The starting design is a helical minibinder of 81 residues, directed at an IPExxxVDY family protein from Capnocytophaga.

Target sequence: MALLKLNKNELINYQLIGIETPLPDYKLAYKLNQKLHIQLAKHKDYEPLIATNHQYHSYYTWQDPATDLKWHCISNKMLIEGTPNQLFGIEYLIDKYKTIDYFLKIDTLDTDLCNANTIMQQLMPLKCKIIDPNKLNLKHNYIFQEC

Starting binder sequence: MSEEVEEKVQALAKKIIAYFESDDDDEEEFEEVLSEIKELFKENPEEREAIRQQLEKILIEYDPVMQHILDEAILRLKREQ

Backbone model:
């Protein structure tokens, strides 16, 4: 069945920017909204982003009504708080990128519509880098493919 | 809603906006803002929903992300009761 046999090129329909910042998620999302003129809002209880402690990685999203372009800001790191004997740990959404605090995902490959290099320039002086989705394994791409 | 409460709502909304516009990551300032929201609700128990709606209206017009701090303040108030 053709729909059950997906390859990596069919899963990659987005551009990805990694952001390194000490800002909390709500301040980063505000800064993204102001600098990029978008309207990210917090999305709660998004199943693909459940951590092992049954909490969710922070997720902000917005679909531009004019273009249908969808924007996502997703936390990479989650503090895992346990019992009094287990103080802290960090769970990564994508453990290959342990220095990345947040991912900015834009659901288009059309650089005329939205260009990640231009976005990085607009975000200065935030520390950003373009992440090539082709360098992610299929498991990680699948996390970013789910709505 | 009384004119005095409305003035407090406007002043608090301006403080919340200023917090978000700051580039400082100051957890103490965040907790202070949350405490002020909670105190306003506690001082005006019969007007809580009107206050919430007015704050929400002002903050959403500015940026939808600001809804987060209002939701957190309400959640913390419920846990104290």
């Amino acid at each position: 069945m053709a729909l059950l046999k997906l390859n990596k090129n069919e899963l990659i329909n987005y551009q990805l920017i990694g952001i390194e910042t000490p800002l909390p998620d709500y301040k980063l999302a505000y800064k993204l909204n102001q600098k990029l003129h978008i309207q990210l809002a917090k999305h709660k209880d998004y199943e693909p982003l459940i951590a092992t402690n049954h909490q969710y990685h922070s997720y902000y999203t917005w679909q531009d009504p004019a273009t249908d372009l969808k924007w996502h800001c997703i936390s990479n790191k989650m503090l895992i708080e346990g019992t009094p004997n287990q103080l802290f740990g960090i769970e990564y959404l994508i453990d290959k990128y342990k220095t990345i605090d947040y991912f900015l995902k834009i659901d288009t490959l059309d650089t005329d519509l939205c260009n990640a290099n231009t976005i990085m320039q607009q975000l200065m002086p935030l520390k950003c880098k373009i992440i090539d989705p082709n360098k992610l394994n299929l498991k990680h791409n699948y996390i970013f493919q789910e709505c | 809603m009384s004119e005095e409460v409305e003035e407090k709502v406007q002043a608090l909304a301006k403080k919340i906006i200023a917090y978000f516009e700051s580039d400082d990551d100051d957890e103490e300032e965040f907790e202070e803002v949350l405490s002020e929201i909670k105190e306003l609700f506690k001082e005006n128990p019969e007007e809580r929903e009107a206050i919430r709606q007015q704050l929400e209206k002002i903050l959403i017009e500015y940026d939808p992300v600001m809804q987060h701090i209002l939701d957190e303040a309400i959640l913390r108030l419920k846990r104290e009761q």

The binder sits against a target helix bearing Tyr26, Lys27, Ala29, Tyr30, Lys31, Asn33 and Gln34. Binder residues 19 to 25, at the end of helix 1 and in the following loop, meet this helix from one direction. Binder Asp63 and the start of helix 4 meet it from another, also reaching the target loop around Gln39 and Ala41.

All structures and effects of substitutions described here are computational predictions, not measurements. Each variant is built on and compared with the reference, the best design up to that point. Substitutions always refer to the binder.

## Variant 1: Y62V and D71Q

Binder Tyr62, in helix 3, grazes target Tyr30 and Gln34, while Asp71, in helix 4, forms a salt bridge with target Lys44. Together, the substitutions are predicted to weaken binding. Neither new residue holds a steady contact. Losing the charge pair or the aromatic ring could each explain the decline.

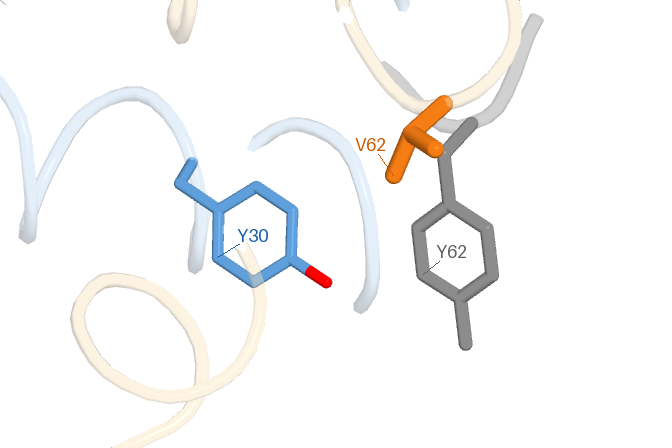
Y62V near target Tyr30, with the old side chain in gray, the new one in orange and target residues in blue. Here and below, any dashes link polar atoms that lie close in one sampled model; the text goes by what most predictions agree on, which may be fewer bonds.

## Variant 2: S22G

Ser22, in the loop after binder helix 1, makes a backbone hydrogen bond to target Lys27. Computed binding is essentially unchanged, and the reference stays. Glycine keeps the bond, which probably explains why the side chain is dispensable. Elsewhere, binder Glu21 gains a hydrogen bond to target Tyr30, and binder Asp71 loses its salt bridge.

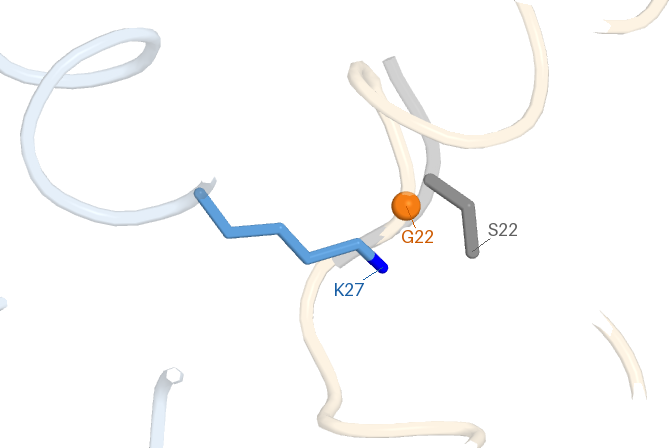
S22G beside target Lys27.

## Variant 3: D63S

Asp63, in the loop before binder helix 4, lies against target Tyr30 and Asn33 and hydrogen-bonds to Asn33 and Gln34. With serine, computed binding goes down. Only the Tyr30 contact survives. The shorter, neutral side chain seems unable to replace a carboxylate that accepts hydrogen bonds from the target's amides.

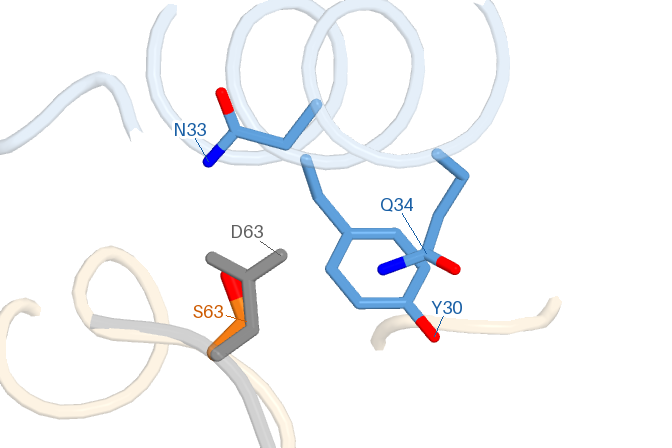
D63S with target Tyr30, Asn33 and Gln34.

## Variant 4: V65A

Val65, near the start of binder helix 4, touches target Tyr26, Ala29, Tyr30 and Tyr60. Alanine is predicted to strengthen binding, and this variant becomes the reference. Ala65 touches only Ala29 and Tyr30, so the gain does not come from added contacts. A methyl group may fit this confined spot better than branched valine, and alanine also favors helices.

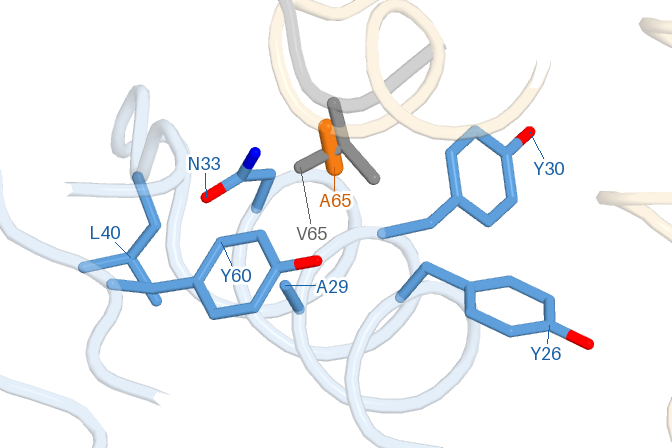
V65A among target Tyr26, Ala29, Tyr30 and Tyr60.

## Variant 5: F20L and P64A

Phe20, in binder helix 1, rests on target Tyr26 and Tyr30. Pro64, which begins helix 4, touches target Gln39. The pair is predicted to be severely damaging, and the binder no longer docks in a reliable position. Leucine cannot reproduce aromatic packing against the tyrosines and alanine lacks proline's rigidity, so either could contribute.

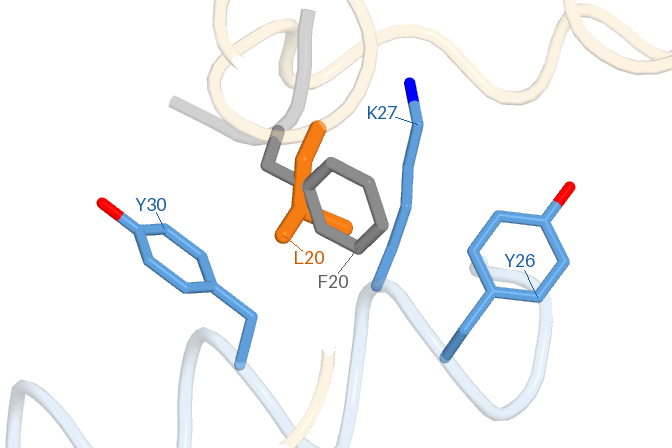
F20L with target Tyr26, Lys27 and Tyr30.

## Variant 6: D63Y

Tyrosine replaces binder Asp63, the hydrogen-bonding partner of target Asn33 and Gln34. This variant is predicted to bind far more weakly, with no dependable placement on the target. A bulky ring probably crowds the site while removing the carboxylate that suits its amides.

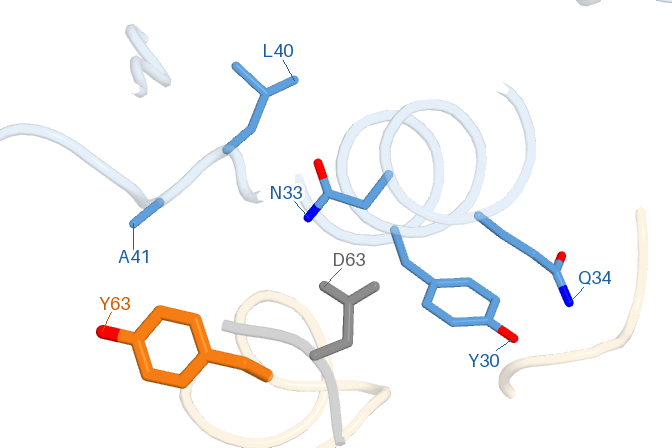
D63Y near target Tyr30, Asn33 and Gln34.

## Variant 7: P64A and M66I

Binder Pro64 touches target Gln39, and binder Met66, also in helix 4, lies against target Tyr30. Computed binding goes down. Ala64 reaches target Gln39 and Ala41, Ile66 still meets Tyr30, and binder Tyr62 gains a hydrogen bond to Tyr30, so the contacts do not explain the loss. Because a docked arrangement survives P64A here, F20L may account for much of the decline in variant 5, although neither is tested alone.

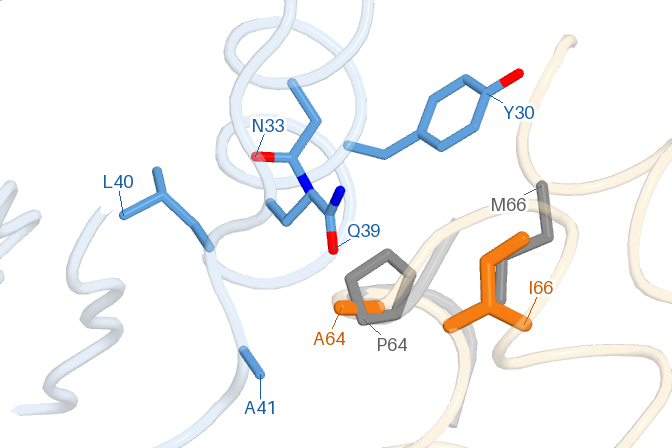
P64A and M66I with target Tyr30, Gln39 and Ala41.

## Variant 8: A65G and M66E

Binder Ala65 contacts target Ala29 and Tyr30, and binder Met66 also covers Tyr30. These substitutions are predicted to weaken binding greatly, leaving the binder's position uncertain. Glycine removes a methyl group and can loosen the helix, while glutamate brings charge to a nonpolar contact. Their shares of the effect cannot be separated.

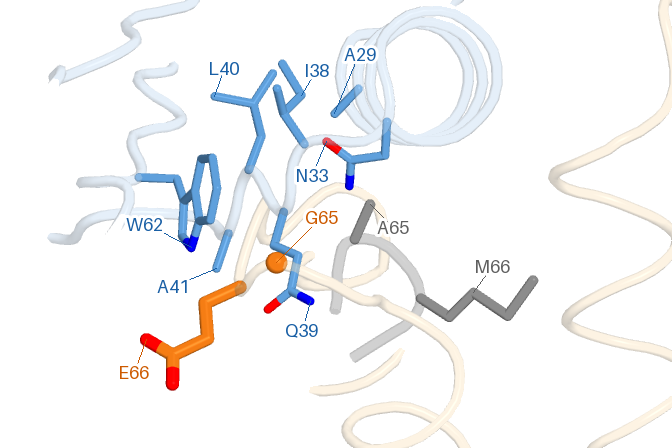
A65G and M66E, overlaid on the reference pose, near target Ala29, Asn33 and Leu40.

## Variant 9: D63E and P64V

Binder Asp63 hydrogen-bonds to target Asn33 and Gln34, and its neighbor Pro64 meets target Gln39. Computed binding goes down sharply, and no well-defined complex emerges. Aspartate followed by proline is a common way to start a helix, and lengthening one while replacing the other may disturb that geometry.

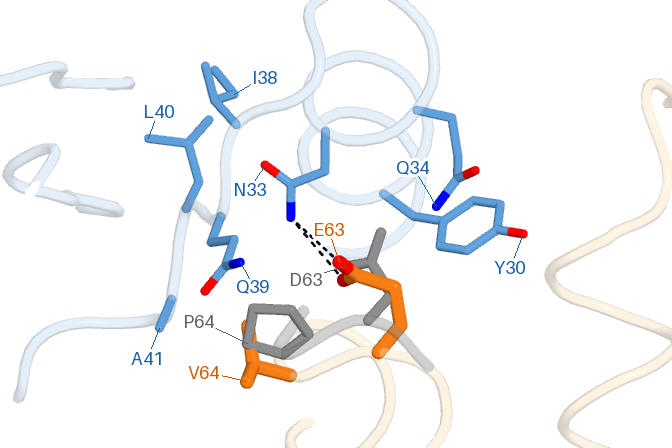
D63E and P64V with target Tyr30, Asn33, Gln34 and Gln39.

## Variant 10: F20D

Aspartate replaces the binder phenylalanine that lies on target Tyr26 and Tyr30. The substitution is predicted to be highly damaging. The model cannot place the binder with confidence, plausibly because a short, charged side chain covers the rings poorly and is costly to remove from water.

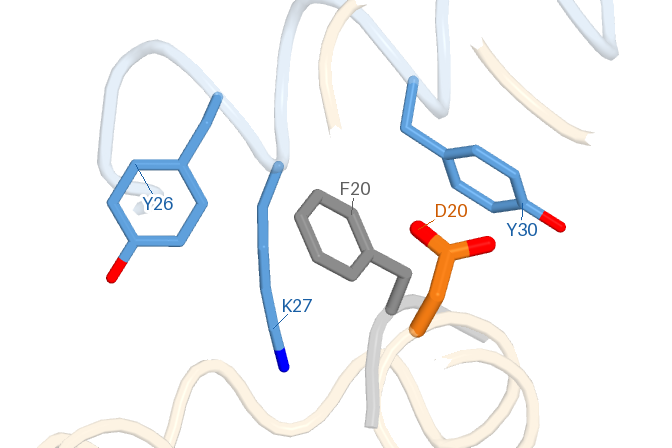
F20D, overlaid on the reference pose, with target Tyr26, Lys27 and Tyr30.

## Variant 11: F20R

Arginine now takes the place of binder Phe20 against the same target tyrosines. The variant is predicted to bind much more weakly, again without a settled position. Arginine can stack on aromatic rings, but its flexibility and charge, close to target Lys27, appear to make it a poor substitute.

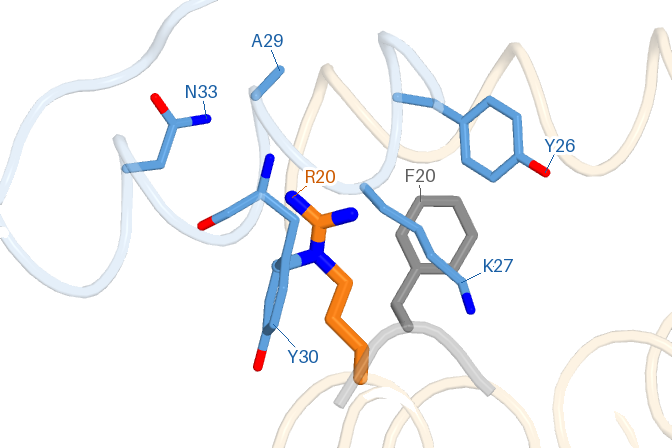
F20R near target Tyr26, Lys27 and Tyr30.

## Variant 12: Y19H

Tyr19, in binder helix 1, contacts target Tyr26 and Lys27, hydrogen-bonding to the former and making a backbone hydrogen bond with the latter. Histidine is predicted to be tolerated, with no clear gain, so the reference is retained. It preserves all these interactions, suggesting that a smaller polar ring can do the same job.

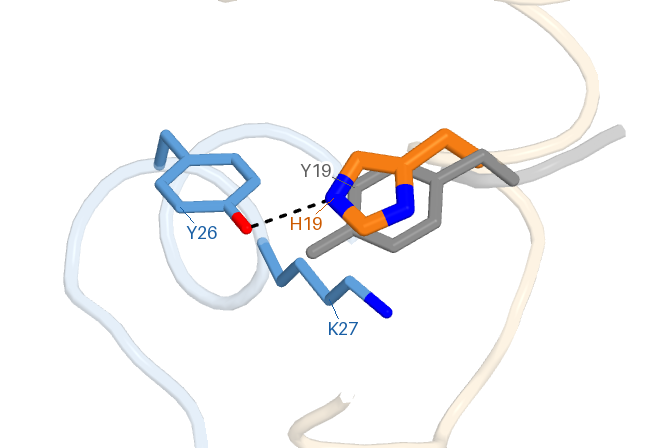
Y19H with target Tyr26 and Lys27.

## Variant 13: P64I

Isoleucine replaces binder Pro64, at the start of helix 4 beside target Gln39. Computed binding goes down steeply, and the docking becomes unreliable. Alanine at this position allows a defined complex in variant 7, whereas the valine variant does not. Branched bulk may therefore be a problem beyond the loss of proline itself.

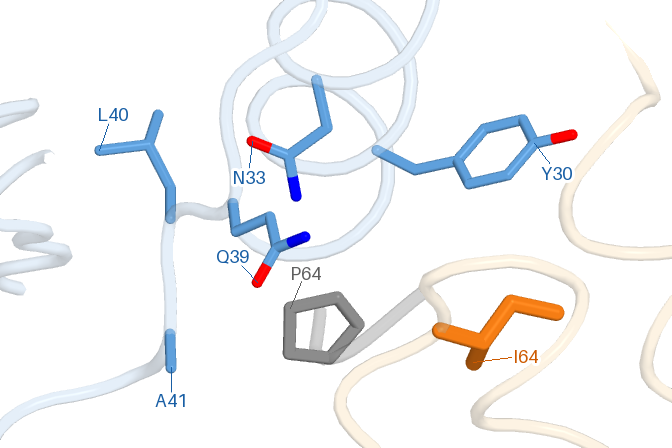
P64I, overlaid on the reference pose, near target Gln39, Leu40 and Ala41.

## Variant 14: H68G and I74A

Both positions lie in binder helix 4, where His68 rests on target Tyr26 and Ile74 has no steady target contact. The pair is predicted to strengthen binding greatly, and both substitutions enter the reference.

Gly68 only brushes target Tyr26, Lys42 and Tyr60, and Ala74 stays out of contact. The surrounding interface shifts, however. Binder Ile69 now meets target Tyr26, binder Phe20 reaches target Lys27, and binder Pro64 reaches target Ala41. Binder Tyr19 loses its packing and hydrogen bond with Tyr26, and binder Glu21 leaves target Tyr30. Removing bulk may let helix 4 settle more comfortably, but neither substitution can be credited alone.

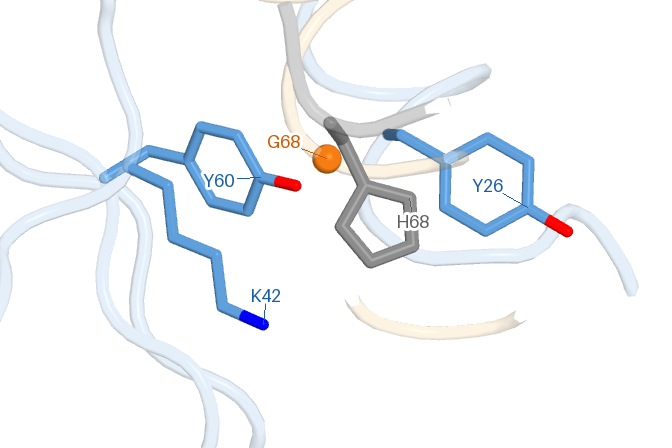
H68G with target Tyr26, Lys42 and Tyr60.

## Variant 15: D24E and A65W

Binder Asp24, in the loop after helix 1, makes only slight contact with target Lys27. Binder Ala65 fits against target Ala29 and Tyr30, and in this reference its backbone hydrogen-bonds to that of target Leu40. The combination is predicted to be very damaging and yields no credible docking. Tryptophan is the likelier cause, since alanine already outperforms the larger valine here, but D24E is not ruled out.

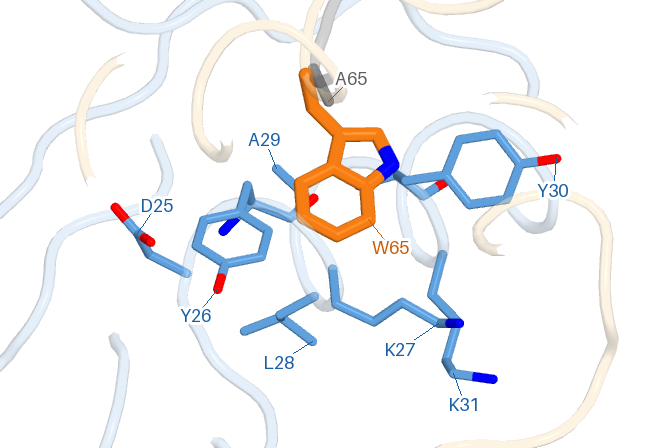
A65W, overlaid on the reference pose, near target Tyr26, Ala29 and Tyr30.

## Variant 16: D63E and A65G

Binder Asp63 engages target Tyr30, Asn33 and Gln34, while binder Ala65 meets target Ala29, Tyr30 and the Leu40 backbone. This variant is predicted to bind far more weakly. Glu63 keeps aspartate's contacts, and binder Glu56 gains a salt bridge with target Lys44. Gly65 retains the backbone bond but loses its packing. The missing methyl group is a plausible cause, although glutamate may also start the helix less well.

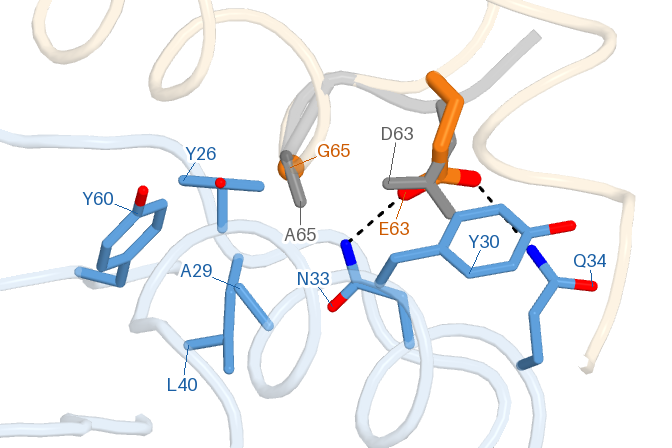
D63E and A65G with target Ala29, Tyr30, Asn33, Gln34 and Leu40.

## Variant 17: E72D

Glu72, in binder helix 4, lies against target Tyr26. Shortening it to aspartate is predicted to be advantageous, and the substitution is carried forward. Asp72 keeps the packing and adds a hydrogen bond to Tyr26. With the charge unchanged, the likely benefit is a carboxylate better placed for the tyrosine hydroxyl.

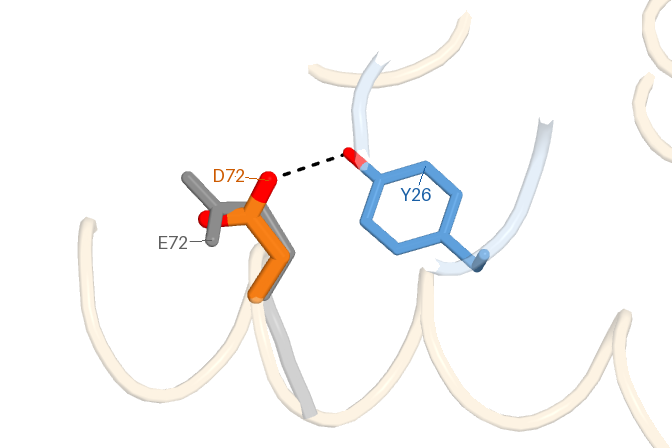
E72D beside target Tyr26.

## Variant 18: F20E

Binder Phe20 now spans target Tyr26, Lys27 and Tyr30. With glutamate in its place, computed binding goes down a long way, even though Glu20 touches the same residues. Binder Tyr19 returns to target Tyr26, and binder Glu21 packs and hydrogen-bonds with target Tyr30. However, binder Asp25 loses target Leu23 and its salt bridge to Lys31, and binder Phe30 leaves target Pro24. A carboxylate apparently cannot replace the ring's broad nonpolar face.

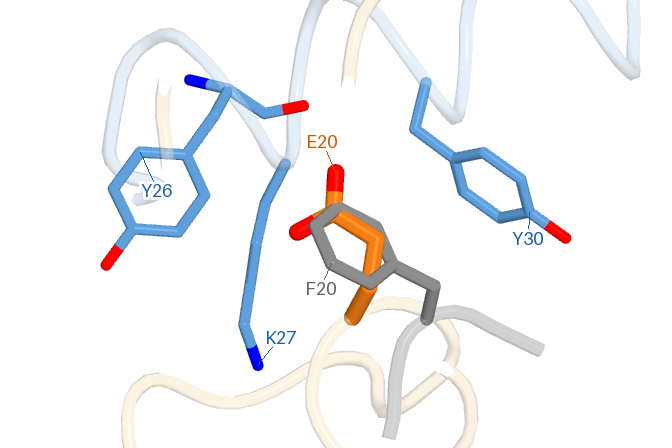
F20E with target Tyr26, Lys27 and Tyr30.

## Variant 19: F20K

Lysine replaces binder Phe20 at its contact with target Tyr26, Lys27 and Tyr30. It is predicted to weaken binding severely. Lys20 retains only Tyr30, through packing and a backbone hydrogen bond, and binder Asp25 loses target Leu23. Since both acidic and basic replacements fare poorly, the missing aromatic ring probably matters more than the sign of the charge.

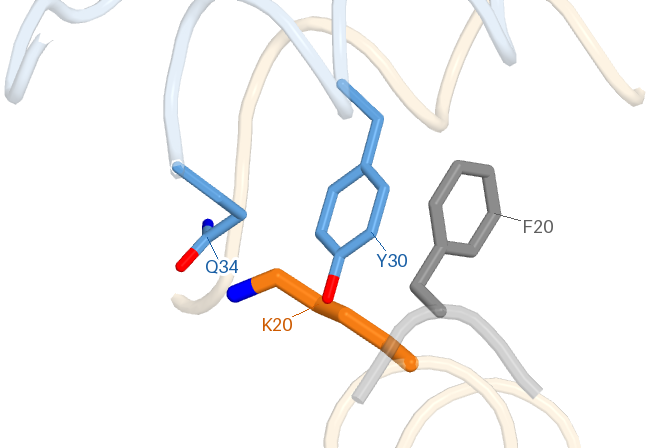
F20K, with the reference binder overlaid on the new pose, near target Tyr30 and Gln34.

## The resulting design

The best design is variant 17, which carries V65A, H68G, E72D and I74A. It is predicted to bind far more tightly than the starting design, and its interface is modelled with confidence.

Final binder sequence: MSEEVEEKVQALAKKIIAYFESDDDDEEEFEEVLSEIKELFKENPEEREAIRQQLEKILIEYDPAMQGILDDAALRLKREQ

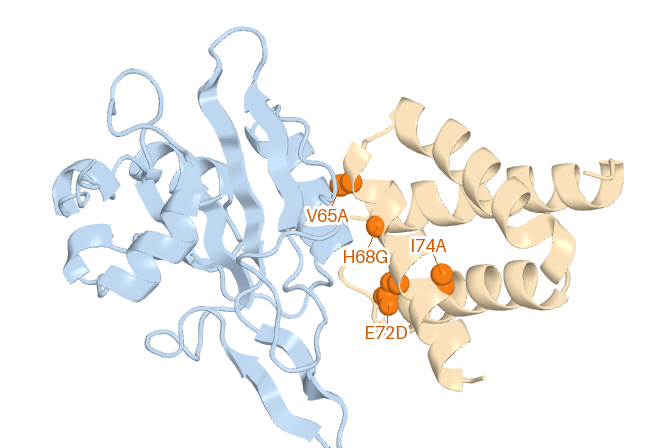
The final complex, with the target in pale blue, the binder in pale orange and side chains that differ from the start as orange spheres.

The predictions favor a binder that surrounds target Tyr26 and Tyr30 with closely fitting, mostly nonpolar side chains. Binder Phe20 spans both rings, supported by binder Phe30 and Ile69 on Tyr26 and binder Met66 on Tyr30. Phenylalanine is preferred at position 20 over every charged replacement tried.

At the start of binder helix 4, the favored pattern is Asp63 for the target's Asn33 and Gln34 amides, Pro64 against the target loop from Gln39 to Ala41, and Ala65 against target Ala29 and Tyr30. Further along, the predictions favor Gly68 and Ala74, tested only together, and a short acid at position 72 to hydrogen-bond with target Tyr26. Binder positions 19 and 22 are more forgiving, accepting histidine and glycine in the background tested. Salt bridges complete the modelled interface, linking binder Asp25, Asp71 and Arg79 to target Lys31, Lys42 and Glu81 respectively, though their individual value is untested.

The predictions argue against charge at binder position 20, serine or tyrosine at 63, and branched side chains at 64 or 65. Variants with glycine or tryptophan at 65 also fare poorly, though always alongside another substitution. Overall, a close fit appears to count for more than added bulk.